Designing an antibody Fv against a glutathione S-transferase

The target is a glutathione S-transferase from Mesorhizobium, possibly a single domain of the protein. The site is mainly helical, spanning Pro119 to Ile126 and much of the stretch from Gly163 to the C-terminus, with loop residues such as Asn11 nearby.

Target sequence: MPMITVHGRPNSSNVAKVMWTLAELGVEHRRLDVGGPFGGNKDAAYLGMNPNGLIPLLVDGPARIWESNAIVRYLGATYGAGTFWPVDAAARSLSDRWMDWGTIYLYPKVIALMTAKAPEALDKAIADVAAPCAILDGALADSRFLAGDELSIGDIPVAIHLGRLFRLAAGHLPYPNLERYFQELNARPAYRTHCLEALA

Starting Fv: VH: QVQLQQSGAEVKKPGSSVKVSCKASGGTSSSYTISWVRQAPGQGLEWMGGINRSSGTANYAQKFQGRVTITADESTSTAYMELSSLRSEDTAVYYCAQEINELGVLEYWGKGTLVTVSS VL: SYVLTQPPSASGTPGQRVAISCSGSNSNFRRLSVHWYQQLPGAAPKLLIYSMKFRASGVPDRFSGSNSGTSASLAISRLQSEDEADYYCAAADLLTDEHVFGGGTKVTVL

In silico complex, binder last:
Amino acid sequence: MPMITVHGRPNSSNVAKVMWTLAELGVEHRRLDVGGPFGGNKDAAYLGMNPNGLIPLLVDGPARIWESNAIVRYLGATYGAGTFWPVDAAARSLSDRWMDWGTIYLYPKVIALMTAKAPEALDKAIADVAAPCAILDGALADSRFLAGDELSIGDIPVAIHLGRLFRLAAGHLPYPNLERYFQELNARPAYRTHCLEALA
Amino acid sequence: QVQLQQSGAEVKKPGSSVKVSCKASGGTSSSYTISWVRQAPGQGLEWMGGINRSSGTANYAQKFQGRVTITADESTSTAYMELSSLRSEDTAVYYCAQEINELGVLEYWGKGTLVTVSS
Amino acid sequence: SYVLTQPPSASGTPGQRVAISCSGSNSNFRRLSVHWYQQLPGAAPKLLIYSMKFRASGVPDRFSGSNSGTSASLAISRLQSEDEADYYCAAADLLTDEHVFGGGTKVTVL
Repeated sequence: MPMITVHGRPNSSNVAKVMWTLAELGVEHRRLDVGGPFGGNKDAAYLGMNPNGLIPLLVDGPARIWESNAIVRYLGATYGAGTFWPVDAAARSLSDRWMDWGTIYLYPKVIALMTAKAPEALDKAIADVAAPCAILDGALADSRFLAGDELSIGDIPVAIHLGRLFRLAAGHLPYPNLERYFQELNARPAYRTHCLEALA
Repeated sequence: QVQLQQSGAEVKKPGSSVKVSCKASGGTSSSYTISWVRQAPGQGLEWMGGINRSSGTANYAQKFQGRVTITADESTSTAYMELSSLRSEDTAVYYCAQEINELGVLEYWGKGTLVTVSS
Repeated sequence: SYVLTQPPSASGTPGQRVAISCSGSNSNFRRLSVHWYQQLPGAAPKLLIYSMKFRASGVPDRFSGSNSGTSASLAISRLQSEDEADYYCAAADLLTDEHVFGGGTKVTVL
């Protein structure tokens, strides 16, 4: 079988979602330096595979998949059926909802936190992460991961942000279940490598 | 496992310069930031500056601005710290450390390079 | 930039709890992410605690971090003789990316 190829620099959070997923699933792959200082994502050949000119792009045989969450779902459905990708649709929905929630409701607030350049903007960004963090903490009160006892697709787009969230809003996140969740994720070699050490 | 190999101890005269190297090896990811921290005998830790190897951008502590230059050679995975106009108070152990940028912490440390400044 | 203040020393007997404070000298402390490093005699520093309270890989759970308002604290429970070392708090300035270390605390095990 052709080797899975991921196009994207390793320090992109969206690429890291894919790299973390591949590592957790034990799927053989290679990664090509694309985007940022490496360029290549605006070349005609790349745009023929991903018209947005963005990273990541995953190539798996004839499949050309763009959007990091779509890639995570593809990898789950193809290689992670069972716990990572719950086969039952109702059970899967309890994980899958966190993928959209993480991208729609958490990510913009983390971006605001990362890009704040003045004290007032930073104070507002810190205050604005309280509501989504409270929702996460509540969900984790009775659950080891967001959708149960095992890591699943819904954890990927949420957990990718936790390192920078706790760094940039440290001291303002008194959410013990979210803290336990982050500490537990830190014990996973794949999470440390792709979500903490690789990001810049 | 990331390993940081530093160059050997140096003895320098006041007014000269020293250039310490830090070669990174091992690990399964690219961390792009190397920081330099010094420790004078019997004293605490003092951050001097760092470099993001991906962008080539260096950042310096205000105290060392104008005297320190931090560079990187990506082809050899080596960072360099050069301190000029040396004085006796620059006698110290100079550490390099690799930052986990997402956390802003210095997780992997070299063993240090003793620089002695004496006439 | 800012200054991080630690007590110069702390001590305890084996089995006791020792706590070390780290406080800022300016109004920006509430925006800091505080980390803790251990330096054994003759060794390079080693990361213990990051982002106020998270243990680095391999660090025993008797080391813990906490924060309150304008300060952070490192606690060592069930103190052991090998805990005799210098301990440094550190932070990065969120606006300038400069790193600052506290002056260090020498912990003596009696």

Binder residues are marked HC (heavy chain) or LC (light chain), and unmarked residues are the target's. Numbering runs sequentially along each chain. Every structure and outcome here is a computed prediction, not a laboratory measurement. Each variant is compared with the parent sequence, meaning the best design so far.

1. The first mutation is LC Arg31 to Tyr, in CDR-L1. The arginine lies against Pro119 and Leu122 and forms a salt bridge with Asp123. With tyrosine, the predicted hold on the target tightens, and this variant becomes the parent sequence. The new residue keeps those neighbors, reaches Ile126 and hydrogen-bonds to Asp123. Its ring probably suits this largely nonpolar patch, while its hydroxyl can still serve the carboxylate.

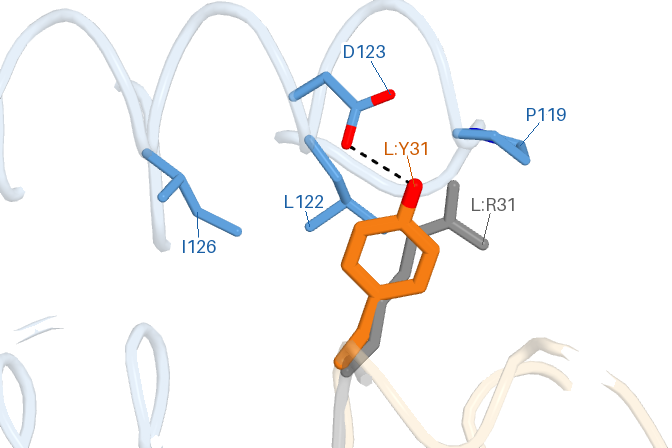
LC Arg31 to Tyr, with the old side chain in gray, the new in orange, and target residues Pro119, Leu122, Asp123 and Ile126 in blue. Here and below, any dashes link polar atoms that lie close in one sampled model; the discussion ignores those that don't recur across predictions.

2. This variant pairs HC Glu102 to Gln with LC Tyr31 to Arg. The CDR-H3 glutamate contacts Gly163, Arg167, Leu196 and Leu199 and forms a salt bridge with Arg164; the tyrosine covers the Leu122 patch. The pair appears detrimental to predicted binding. HC Gln102 trades the salt bridge for hydrogen bonds to the target backbone, and LC Arg31 no longer reaches Ile126. Given variant 1, undoing the tyrosine could explain the loss.

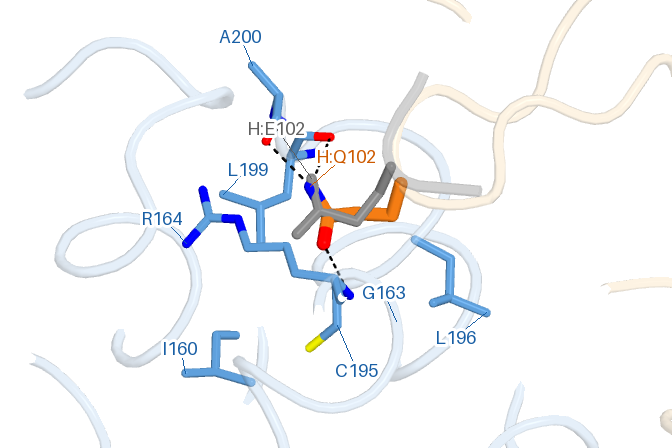
HC Glu102 to Gln, near Arg164, Leu196, Leu199 and Ala200.

3. HC Glu102 to Gln now comes with HC Ile100 to Leu, whose isoleucine rests on Leu196 and Glu197. The variant is predicted to perform like the parent sequence, which stays. The leucine keeps both contacts, and the glutamine hydrogen-bonds to the backbone of Arg164 and Leu196. The salt bridge to Arg164 therefore seems replaceable.

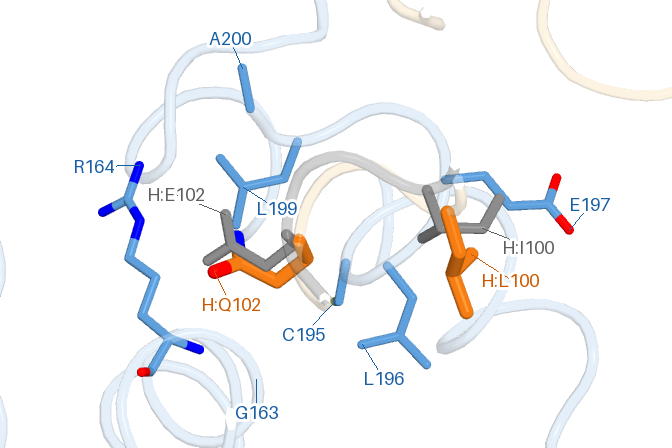
HC Ile100 to Leu and HC Glu102 to Gln, near Arg164, Leu196, Glu197 and Leu199.

4. Next come HC Ser54 to Ile and LC Ser33 to Ala. The first serine, in CDR-H2, only grazes Asn11, and the second sits against Arg167. The modelled grip tightens, and both mutations are carried forward. HC Ile54 meets Pro10, Asn11 and Phe38, HC Tyr32 gains Pro10, and LC Ala33 stays on Arg167. Added nonpolar contact is a plausible cause, though neither mutation is tested alone.

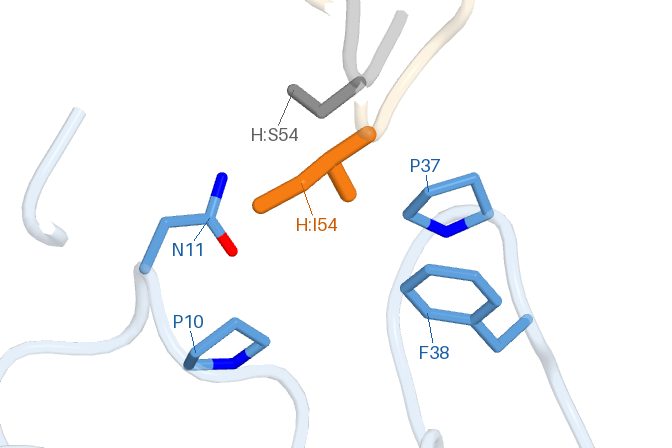
HC Ser54 to Ile, beside Pro10, Asn11, Pro37 and Phe38.

5. LC Met52 to Asn changes a CDR-L2 residue that leans on Ala170. The mutation appears detrimental to computed binding. Asparagine only brushes Ala170 and Gly171, and a short polar amide is probably a poor partner for the alanine's methyl group.

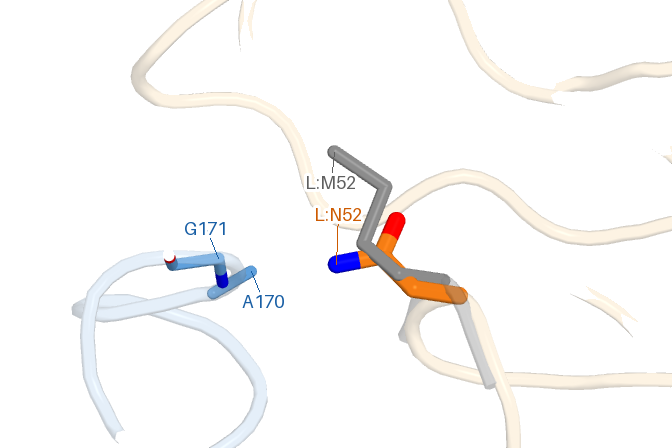
LC Met52 to Asn, beside Ala170 and Gly171.

6. Here LC Met52 to Leu, again at Ala170, accompanies HC Glu107 to Lys, whose glutamate forms a salt bridge with Arg192. The prediction matches the parent sequence, so neither is kept. The leucine retains Ala170, while the lysine finds no lasting partner. This suggests that a nonpolar residue suffices at LC 52 and that the Arg192 bridge contributes little.

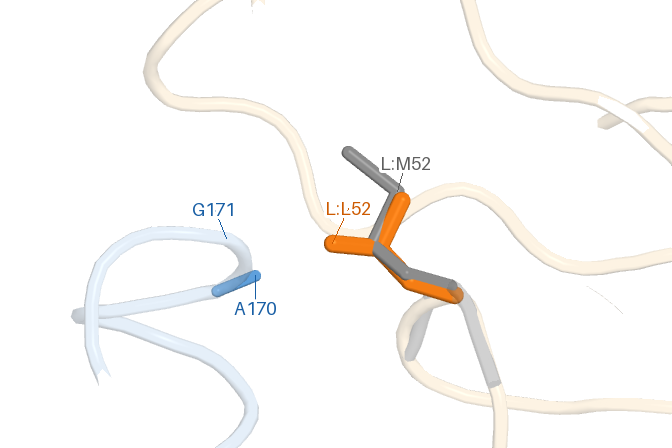
LC Met52 to Leu, beside Ala170 and Gly171.

7. LC Phe54 to Asn replaces a CDR-L2 ring set among Phe166, Glu179, Phe182 and Gln183. The predicted hold loosens sharply. Asparagine makes only glancing contact with Phe166, Phe182 and Gln183. A small amide presumably cannot replace the broad nonpolar surface that the ring offers two target phenylalanines.

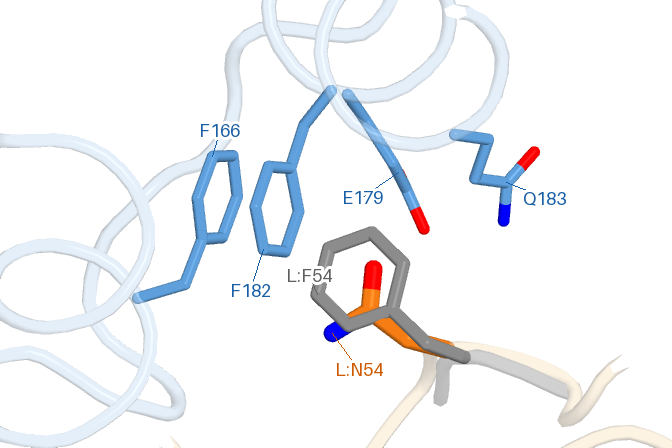
LC Phe54 to Asn, among Phe166, Glu179, Phe182 and Gln183.

8. HC Ile100 to His revisits the position on Leu196 and Glu197. It appears strongly detrimental to predicted binding. Histidine keeps both neighbors and hydrogen-bonds to the Leu196 backbone, but elsewhere the binder loses contacts with Pro10, Arg192 and Ala198. Since leucine is tolerated in variant 3, a flat polar ring may fit badly where an aliphatic group fits well.

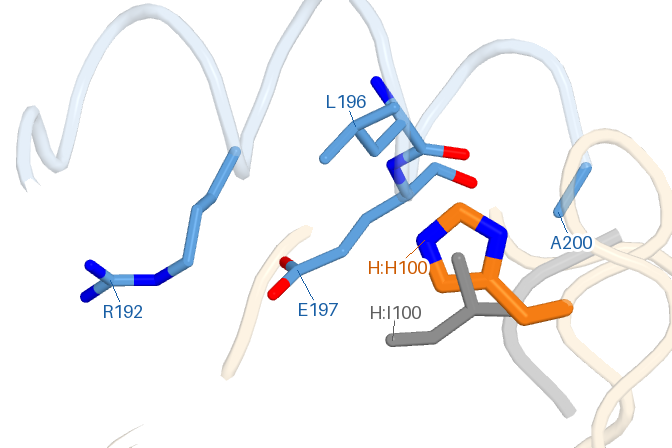
HC Ile100 to His, near Arg192, Leu196, Glu197 and Ala200.

9. This variant combines LC Ser51 to Tyr with LC Asp97 to Leu. The serine skims Phe166 and Arg167, and the CDR-L3 aspartate has no steady partner. The binder is predicted to fall far below the parent sequence. The tyrosine contacts Gly163, Phe166, Arg167 and Phe182, the leucine remains unengaged, and HC Glu102 loses its packing against Gly163 and Arg164. The ring may crowd CDR-H3, although the two mutations cannot be separated.

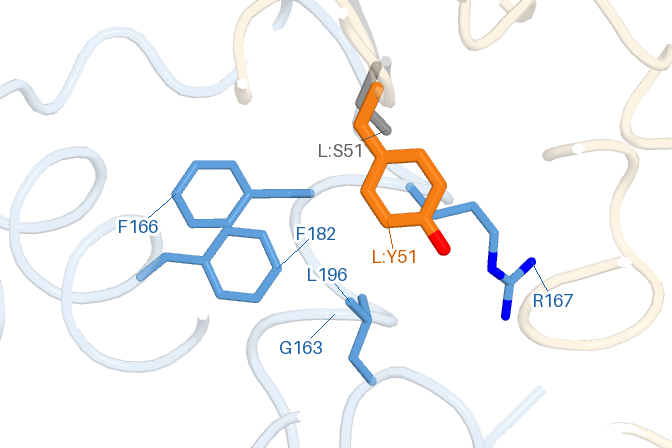
LC Ser51 to Tyr, near Gly163, Phe166, Arg167 and Phe182.

10. HC Asn101 to Asp is made with LC Arg30 to Val. The asparagine touches Ala200; the arginine forms a salt bridge with Asp123 and a hydrogen bond from its backbone to His172. The computed hold weakens greatly. The aspartate keeps Ala200 and adds a backbone hydrogen bond to Arg167, but the valine gives up both of the arginine's bonds. That loss, or new negative charge near the target's C-terminus, could be responsible.

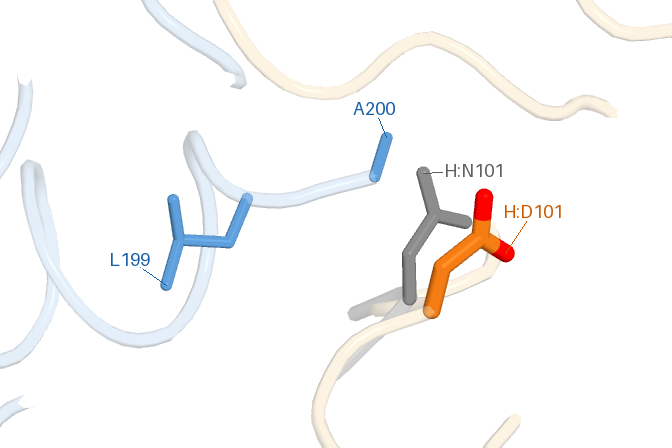
HC Asn101 to Asp, beside Leu199 and Ala200.

11. Two CDR-H3 mutations follow, HC Glu102 to Asp and HC Gly104 to Leu. The glutamate reaches between Arg164 and Leu196, while the glycine scarcely meets Arg167. Together they appear detrimental to modelled binding. The aspartate merely grazes Arg167, and the leucine makes no stable contact. The loop seems to lose its seating, which may matter more than any one bond.

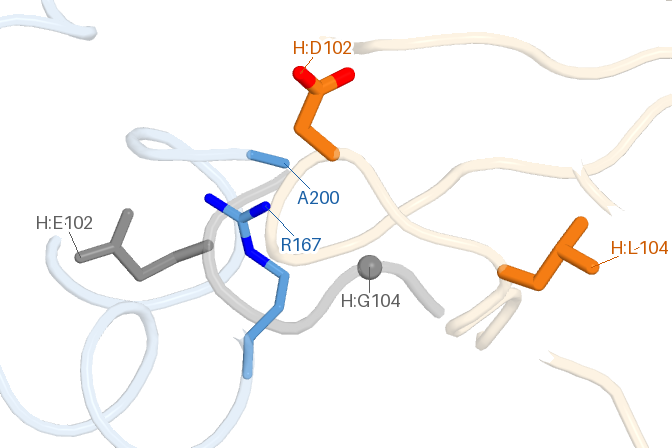
HC Glu102 to Asp and HC Gly104 to Leu, near Arg167 and Ala200, with the old binder overlaid on the new pose.

12. HC Leu103 to Tyr enlarges a CDR-H3 residue lying on Gly163 and Leu196. The variant is expected to bind far less well than the parent sequence. Tyrosine keeps Leu196, reaches Phe182 and hydrogen-bonds to Asn186, but leaves Gly163, and LC Met52 slips off Ala170. The ring is probably too large for the leucine's place, despite its new bond.

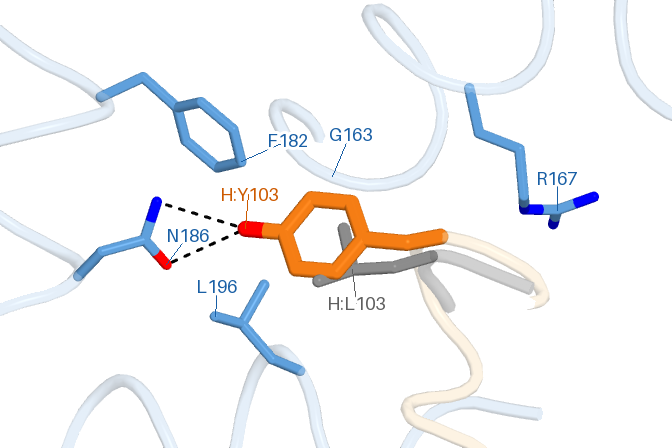
HC Leu103 to Tyr, among Gly163, Phe182, Asn186 and Leu196.

13. This variant joins HC Ser31 to Asn, at a CDR-H1 position with no steady contact, to HC Glu102 to Ala, at the partner of Arg164. The predicted hold tightens, giving a new parent sequence. HC Asn31 stays unengaged. HC Ala102 loses the salt bridge but forms backbone hydrogen bonds with Leu196 and Leu199, and HC Asn101 now bonds to the backbone of Leu196, Glu197 and Ala198. A small side chain may let the loop settle closer, though the alanine is not tested alone.

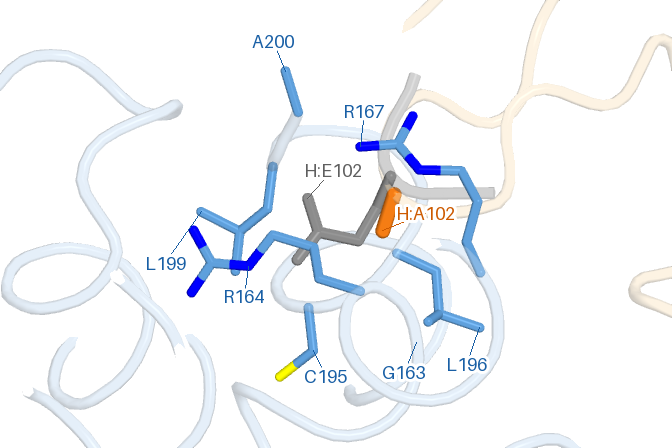
HC Glu102 to Ala, near Arg164, Arg167, Leu196 and Leu199.

14. LC Tyr31 to Glu replaces the ring that spans Pro119 to Ile126 and hydrogen-bonds to Asp123 and the Pro119 backbone. It appears severely detrimental to predicted binding. Glutamate packs against Leu122 alone and brings its charge close to Asp123. Lost packing and charge repulsion probably both contribute.

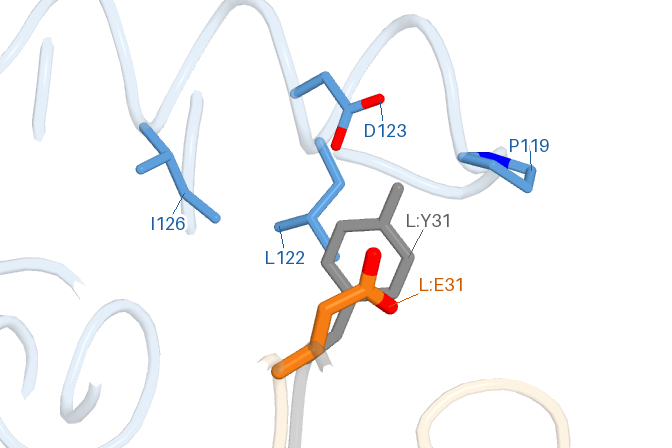
LC Tyr31 to Glu, beside Pro119, Leu122, Asp123 and Ile126.

15. LC Tyr50 to Phe alters a framework residue that contacts Phe182 and hydrogen-bonds to Asn186. The variant is predicted to perform like the parent sequence and is not kept. The ring stays on Phe182, so the lost hydroxyl seems dispensable.

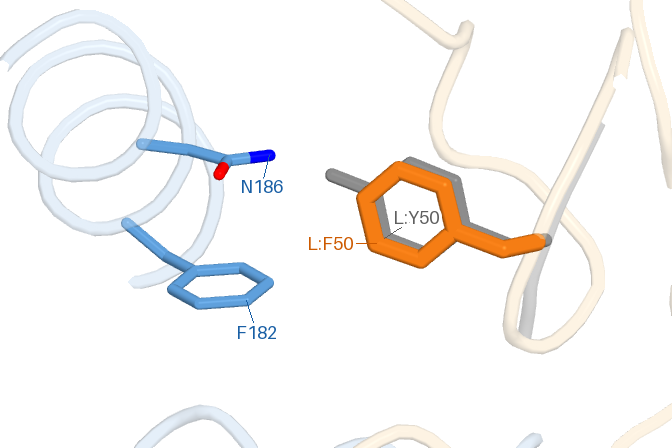
LC Tyr50 to Phe, beside Phe182 and Asn186.

16. LC Tyr31 to Glu now comes with LC Leu94 to Tyr, in CDR-L3; both original residues touch Leu122. The modelled hold loosens. The glutamate again sits near Asp123, LC Tyr94 keeps Leu122, and LC Leu95 gains Lys117. The loss is milder than in variant 14, so the new tyrosine may partly compensate, though its own contacts do not show how.

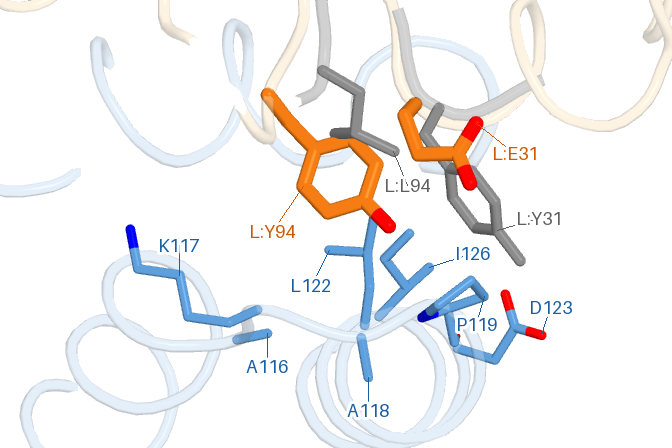
LC Tyr31 to Glu and LC Leu94 to Tyr, near Lys117, Pro119, Leu122 and Asp123.

17. HC Gly104 to Leu is made alone, where the glycine barely reaches Arg167. It appears inconsequential for predicted binding and is not adopted. The leucine lies against Arg167 while HC Leu103 loses Leu196, perhaps an even trade. This points toward the aspartate as the problem in variant 11, although the parent sequence differs.

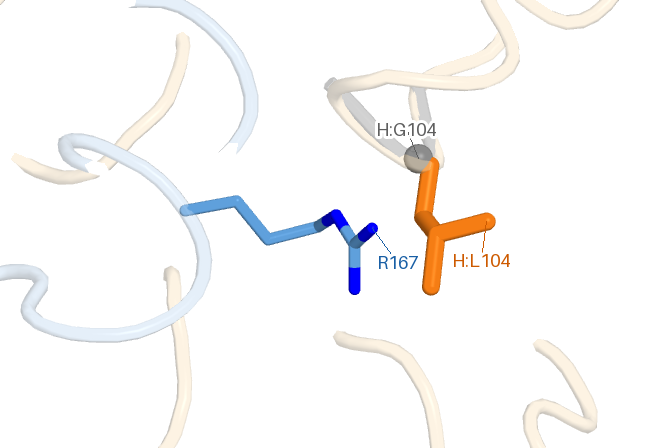
HC Gly104 to Leu, beside Arg167.

The best design is variant 13, which carries HC Ser31 to Asn, HC Ser54 to Ile, HC Glu102 to Ala, LC Arg31 to Tyr and LC Ser33 to Ala. It is predicted to bind far better than the starting Fv, and its interface is modelled with confidence.

Final Fv: VH: QVQLQQSGAEVKKPGSSVKVSCKASGGTSSNYTISWVRQAPGQGLEWMGGINRISGTANYAQKFQGRVTITADESTSTAYMELSSLRSEDTAVYYCAQEINALGVLEYWGKGTLVTVSS VL: SYVLTQPPSASGTPGQRVAISCSGSNSNFRYLAVHWYQQLPGAAPKLLIYSMKFRASGVPDRFSGSNSGTSASLAISRLQSEDEADYYCAAADLLTDEHVFGGGTKVTVL

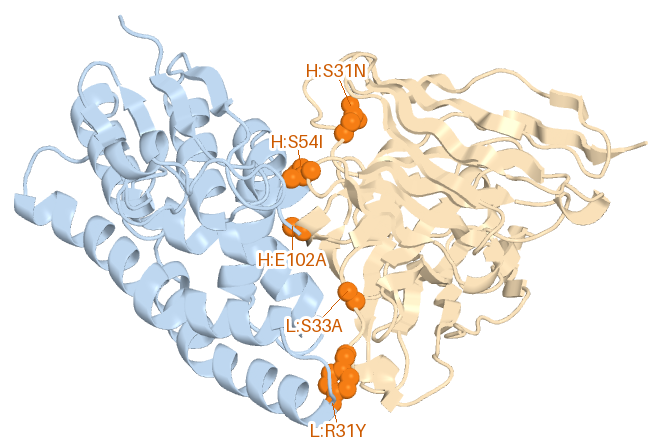
The final complex, with the target in pale blue, the binder in pale orange, and side chains that differ from the start as orange spheres.

For this target, the predictions favor well-fitted nonpolar contact and backbone hydrogen bonding. The light chain does best with tyrosine at LC 31 over Pro119 to Ile126, phenylalanine at LC 54 against Phe166 and Phe182, and methionine or leucine at LC 52 on Ala170. Around Leu196, the preference is for an aliphatic residue at HC 100 and leucine at HC 103. On evidence from paired mutations, the predictions also favor alanine at HC 102, isoleucine at HC 54 near Phe38, and keeping HC Asn101, LC Arg30 and a small residue at LC 51. The side-chain bonds to Arg164, Asn186 and Arg192 seem optional. They disfavor negative charge beside Asp123, short polar residues at LC 52 and LC 54, histidine at HC 100, tyrosine at HC 103, and probably aspartate at HC 102.